# Editing a minibinder against a PIN domain protein

The target, a PIN domain-containing protein from the Terrabacteria group: MIKVIILDSTPVGLITNPKASILAKDCQKWFNTLFERGYEVILSEIVDYEIRRELLRANKISGIKKLNQLKSELIYLPITTEVMLKAADLWAKARQKGKPTADNKALDGDVILAAQALLLKDNKYEVIIATSNTKHLSIFVDAREWQDI

The starting binder, 82 residues long: MEELLKEFEEFLKKKGFDKKISKRIERMLKIYKLQGFTEEELKKFLEIFGKEELKLYKEGKGSNREFYRAISEAFFEIVKRR

The site centres on the target's hydrophobic I75, L77, P78, L120 and Y125, with polar T80 and Q116 and charged E40, E73 and K124 around them. Binder helix 2 lies across this surface, with support from the following loop and helix 4. All structures and outcomes here come from computer prediction, not from an assay.

Each round edits the best design so far. Edited positions always belong to the binder, and because edits come in pairs, their separate effects usually remain uncertain.

## Round 1: M28->L and G36->K

M28 in helix 2 rests on target I75, and loop residue G36 grazes target E82. The variant underperforms in silico and is set aside. It cannot be placed reliably on the target, so contacts offer no explanation. Branched leucine may fit less easily than methionine, or the loop may need glycine's flexibility.

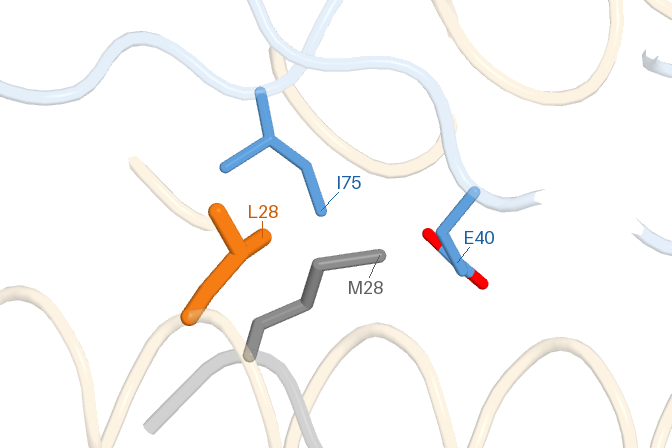
M28->L near target E40 and I75, with the old side chain gray, the new one orange and target residues blue. Dashes in these pictures mark polar contacts in a single prediction; a bond that most other predictions lack is treated as absent in the text.

## Round 2: I31->L and F45->Q

I31 in helix 2 sits against target L77, L120 and Y125, while F45 in helix 3 has no lasting target contact. The pair comes out ahead in the prediction and is kept.

The binder shifts: L31 trades target L77 for I75, Q45 reaches target P78, and Y32 gains target Y76 and P78. This packing may outweigh the losses, which include R65's salt bridge to target E73.

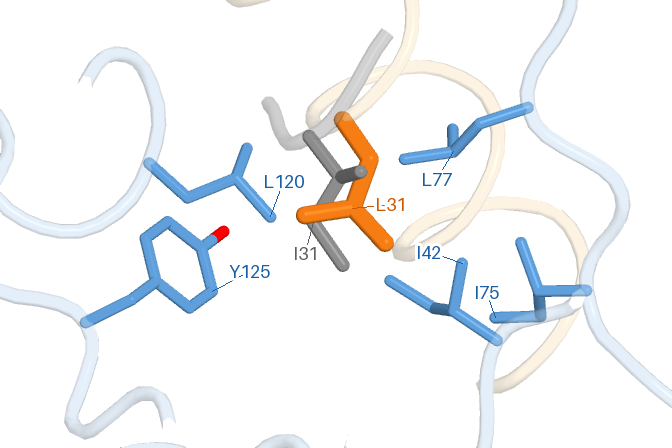
I31->L among target I42, I75, L77, L120 and Y125.

## Round 3: K30->V and L31->S

In helix 2, K30 brushes target Y125 and L31 lies against target I75, L120 and Y125. Computed binding goes down sharply, and neither edit stays. No dependable pose emerges. Small, polar serine probably leaves the hydrophobic patch poorly covered, though valine may contribute.

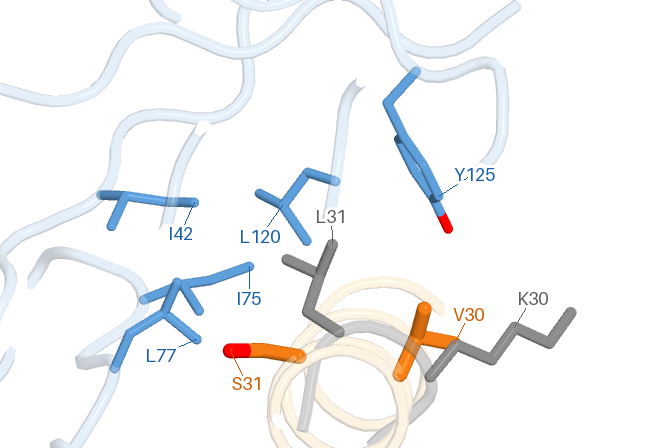
L31->S and K30->V laid onto the earlier design's pose, near target I75, L120 and Y125.

## Round 4: K30->E and F49->L

K30 still only brushes target Y125, and F49 in helix 3 makes no consistent target contact. This variant outperforms the best design so far by a wide margin in silico and replaces it.

E30 forms a salt bridge with target K124 and a hydrogen bond with Y125, packing against both. Putting a negative charge beside a target lysine is the likeliest benefit. L49 stays off the target but could alter the binder's own packing.

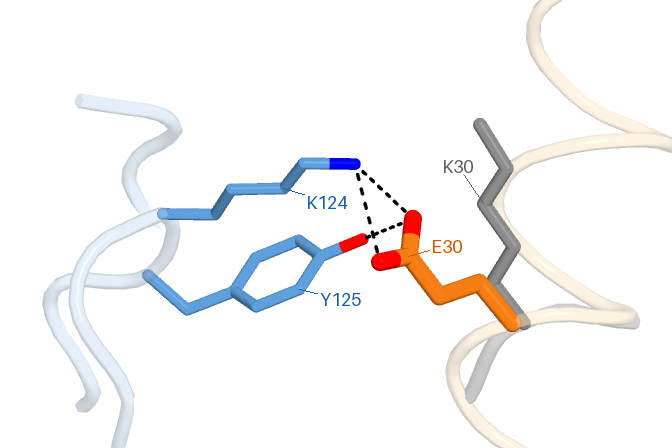
K30->E beside target K124 and Y125.

## Round 5: Q35->F and K44->F

Q35 in helix 2 touches target L77 and L120, hydrogen-bonds to Q116, and bonds through its backbone to T80. K44 in helix 3 has no regular target partner. The edits are predicted to weaken binding greatly and are dropped. The pose is uncertain, but phenylalanine cannot replace an amide's hydrogen bonds, which may matter here.

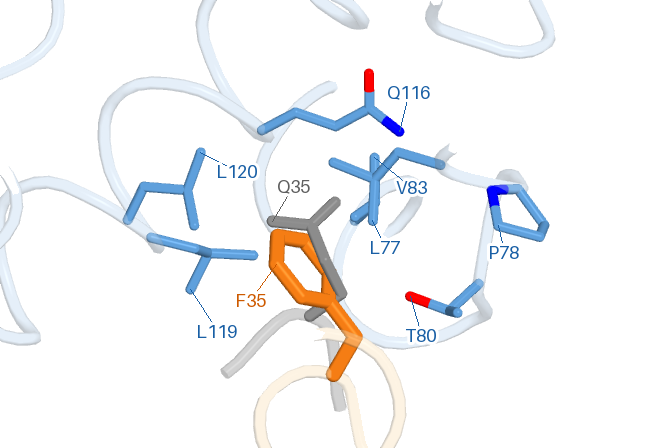
Q35->F near target L77, T80, Q116 and L120.

## Round 6: M28->W and G36->Y

M28 contacts target I75, while G36 skims target T80 and E82. The pair comes out far behind in the prediction and is discarded. There is no trustworthy pose to inspect. As in round 1, either methionine's adaptable shape or glycine's backbone freedom could be what is missing.

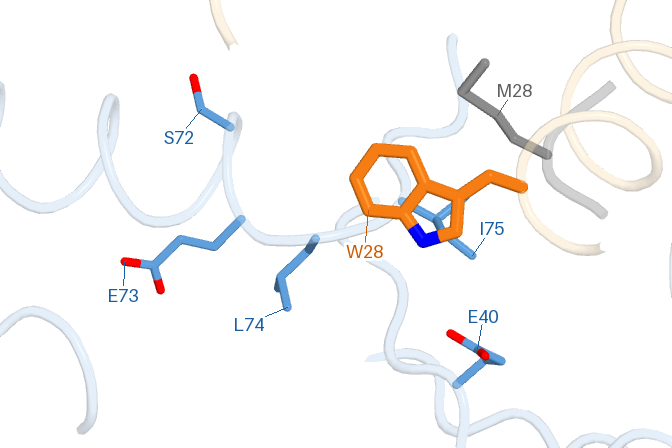
M28->W near target E40, E73 and I75.

## Round 7: L34->V and G36->N

L34 in helix 2 covers target L120 and Y125, and G36 lightly meets target T80 and E82. Computed binding falls steeply, so both original residues remain.

V34 keeps target L120 but exchanges Y125 for N123, and N36 hydrogen-bonds to target E82. Elsewhere, R24 loses its salt bridge to target E40, and E30 its packing on target Y125. The new hydrogen bond apparently cannot repay the wider disturbance.

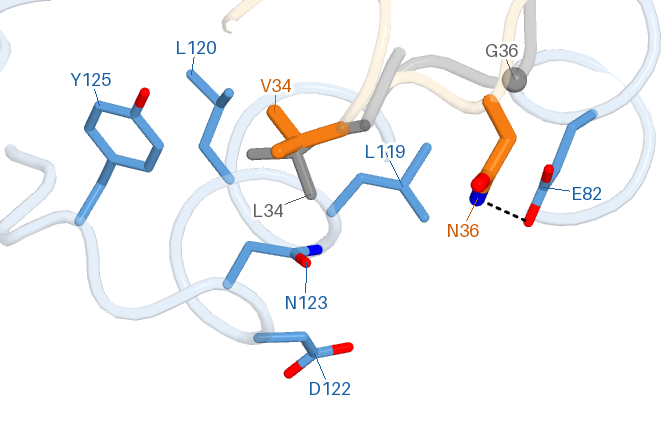
L34->V and G36->N with target E82, L120, N123 and Y125.

## Round 8: E30->R and Q35->M

E30 engages target K124 and Y125, while Q35 hydrogen-bonds to target T80 and Q116. In silico the variant underperforms badly and is rejected. Its placement is unresolved, but chemistry suggests that arginine could repel target K124, and methionine lacks glutamine's hydrogen-bonding amide.

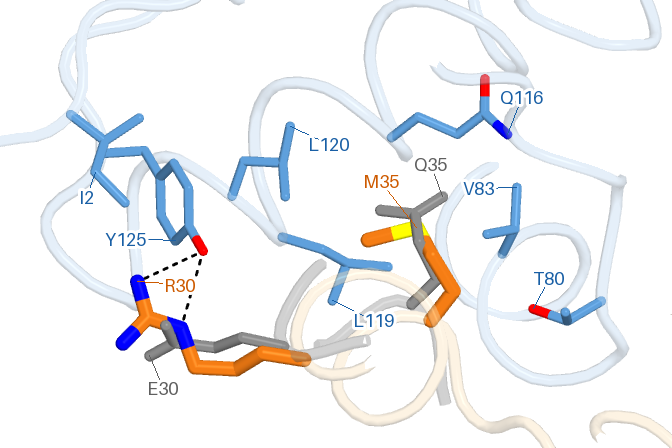
Q35->M and E30->R near target T80, Q116 and Y125.

## Round 9: R24->M and N64->D

R24 in helix 2 forms a salt bridge with target E40 and bonds to the backbone of E73. Loop residue N64 bonds to the backbone of target S72. Predicted binding is much weaker, and the edits are left behind.

M24 packs against target L74 and I75 without those polar links, and D64 puts negative charge near target E73. Both changes seem ill suited to this acidic edge.

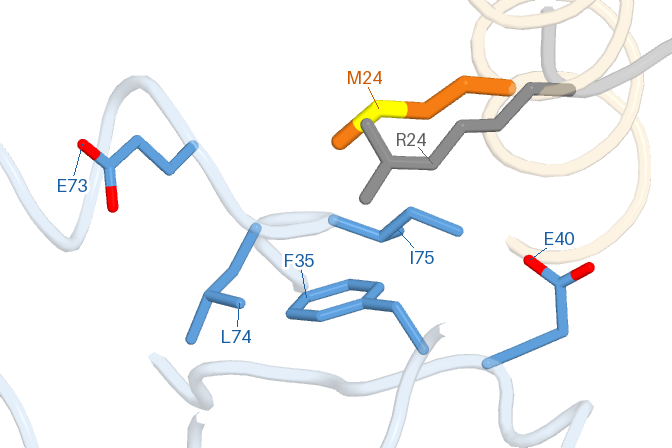
R24->M beside target E40, E73, L74 and I75.

## Round 10: E30->S and Y68->S

E30 pairs with target K124 and Y125. Y68 in helix 4 leans on target S72 and hydrogen-bonds to its backbone. The prediction puts this variant far behind, and it is not kept.

S30 retains the hydrogen bond to target Y125 but loses the salt bridge and packing, while S68 makes no sustained contact. Serine may be too short at either position, and it carries no charge.

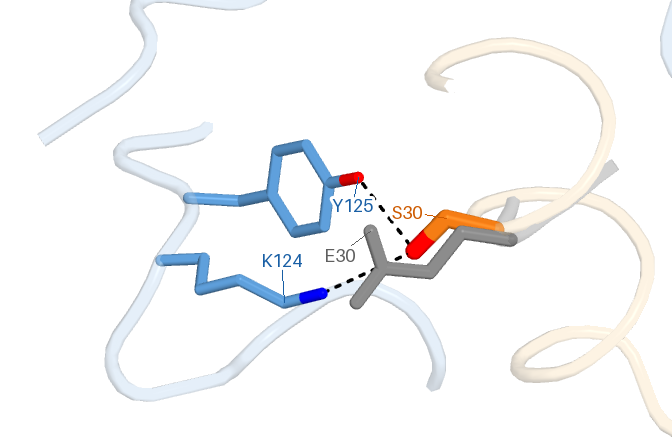
E30->S beside target K124 and Y125.

## Round 11: Q35->F and L56->A

Q35 bonds to target T80 and Q116, and L56 in helix 3 just reaches target S72. Computed binding drops heavily, and the pair is dropped. Again no reliable pose results. A similar loss with a different partner edit casts more suspicion on F35 without isolating it.

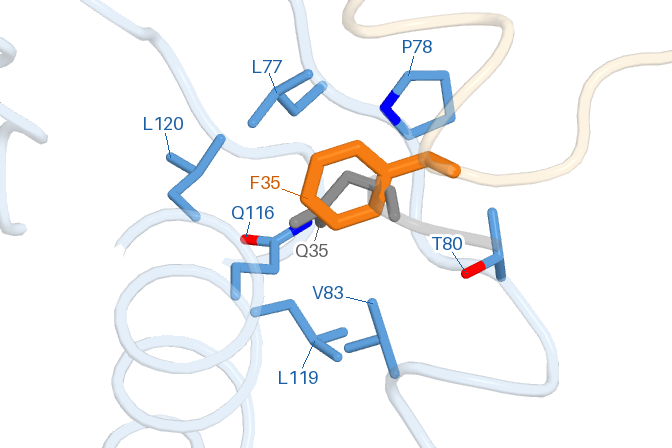
Q35->F among target T80, V83, Q116 and L119.

## Round 12: E30->V and F37->Y

E30 holds target K124 and Y125, while loop residue F37 lies on target P78 and T80. The variant strongly underperforms in silico and goes no further. Y37 keeps the same partners, whereas V30 retains only packing on target Y125. The loss of glutamate's polar contacts is therefore the likelier cause.

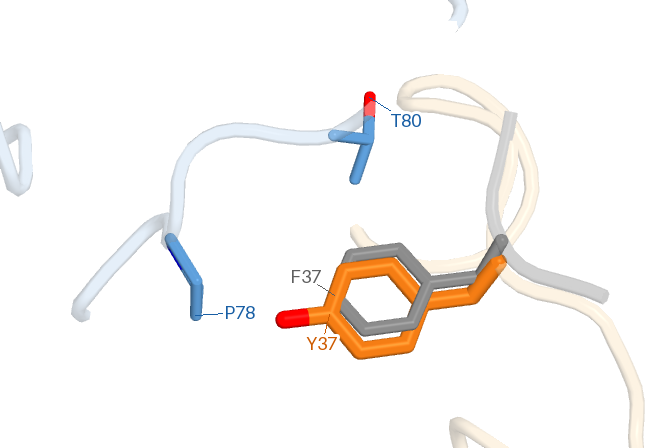
F37->Y against target P78 and T80.

## Round 13: L31->I and Q35->N

L31 touches target I75, L120 and Y125. Q35 contacts target L77, T80, Q116 and L120. Together the edits are predicted to strengthen binding, and both carry forward.

The restored I31 gives up target I75 for I42 and L77. N35 preserves the hydrogen bonds to target T80 and the Q116 backbone, so a shorter amide seems sufficient. Isoleucine's return also cautions against crediting leucine for round 2.

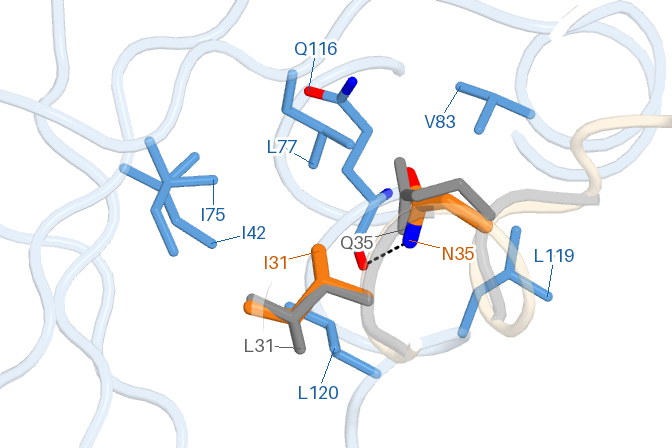
Q35->N and L31->I with target I42, L77, Q116 and L120.

## Round 14: F8->V and E26->I

Neither F8 in helix 1 nor E26 in helix 2 consistently touches the target. Computed binding goes up, making this the best design so far.

The new residues also stay off the target, yet helix 3 gains contacts: L49 with target Y76, L56 with target Q69, and a salt bridge from E52 to target K71. Binder Y68 releases target S72. The edits may act indirectly, changing how the helices settle together.

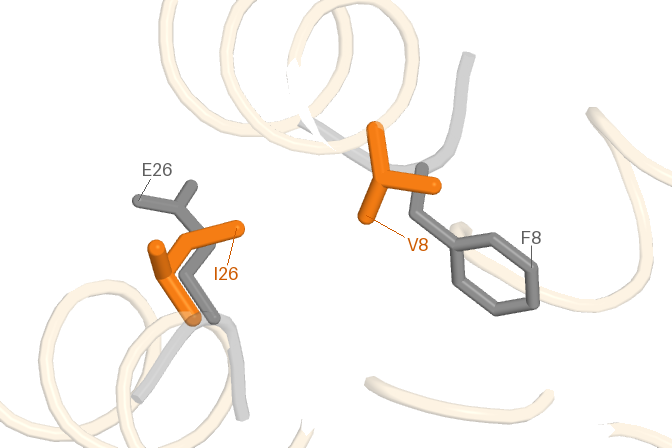
F8->V and E26->I, with no target residue close enough to draw.

## Round 15: L34->M and F37->N

L34 rests on target L120 and Y125, and F37 on target P78 and T80. This pair trails far behind in the prediction and is set aside. M34 keeps leucine's partners, but N37 scarcely reaches its own. Losing an aromatic ring against proline plausibly explains much of the decline.

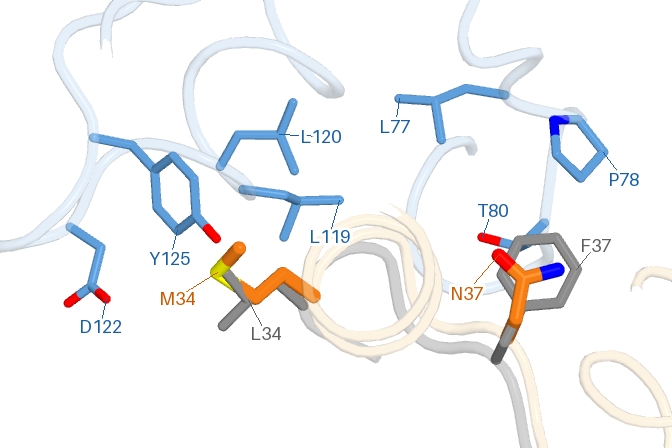
L34->M and F37->N near target P78, T80, L120 and Y125.

## Round 16: L34->K and N35->H

L34 covers target L120 and Y125. N35 nestles against target L77, V83 and Q116, hydrogen-bonding to T80 and Q116. Computed binding is essentially unchanged, so L34 and N35 stay.

K34 preserves the packing and adds a salt bridge to target D122. H35 keeps the hydrogen bonds and also reaches target L119 and L120. Binder E30 and I31 lose their packing on target Y125, however, which may cancel the gains.

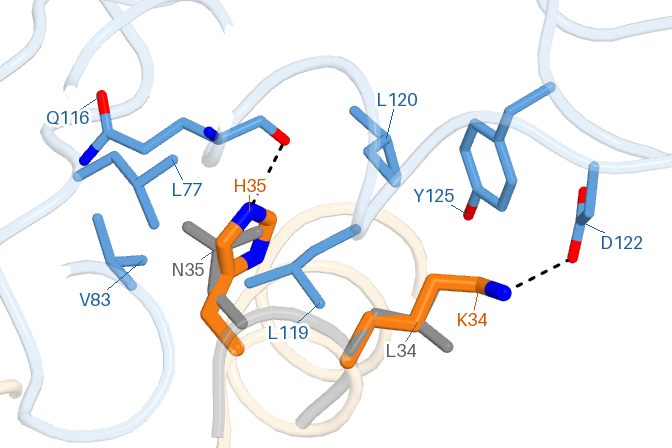
N35->H and L34->K with target Q116, L120, D122 and Y125.

## Round 17: L49->I and K61->E

L49 touches target Y76, while loop residue K61 lies against target Q69 and makes a backbone hydrogen bond to it. The edits are predicted to weaken binding substantially and are rejected.

Neither new residue holds a target contact, and binder L56, S63 and N64 lose their links to target Q69, E73 and S72, respectively. Altered branching, reversed charge or both may unsettle this flank.

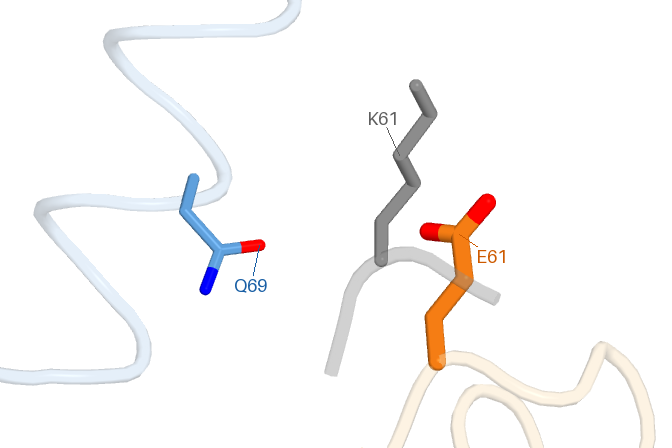
K61->E beside target Q69.

## The final design

The overall best is the design from round 14: MEELLKEVEEFLKKKGFDKKISKRIIRMLEIYKLNGFTEEELKKQLEILGKEELKLYKEGKGSNREFYRAISEAFFEIVKRR

It carries F8->V, E26->I, K30->E, Q35->N, F45->Q and F49->L. It far outperforms the start in silico, and its interface is predicted with confidence.

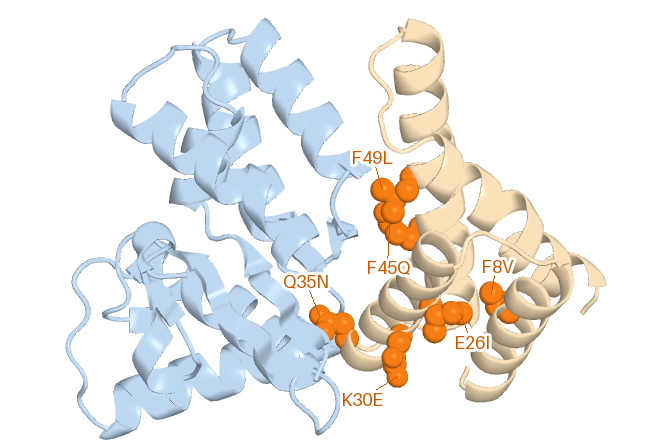
The final complex, with the target pale blue, the binder pale orange and side chains that differ from the start as orange spheres.

## What this target wants from a binder

The predictions favor a hydrophobic face on helix 2, with M28, I31, Y32 and L34 covering target I75, L77, L120 and Y125. Position 31 accepts isoleucine or leucine, and lysine can supply similar packing at 34. Position 35 seems to need a polar side chain that bonds to the backbone of target Q116, as asparagine, glutamine and histidine do. The following loop does best with glycine at 36 and phenylalanine at 37, against target P78.

Around that centre, the predictions favor complementary charges: R24 and R27 for target E40, E30 for target K124, and E52 for target K71. Binder L49, L56 and the loop from 61 to 64 support the flank.

With the caution that every edit has a partner, the predictions argue against serine at 31, phenylalanine or methionine at 35, replacing M28 and G36, removing the acid at 30 or the ring at 37, and placing negative charge beside target E73.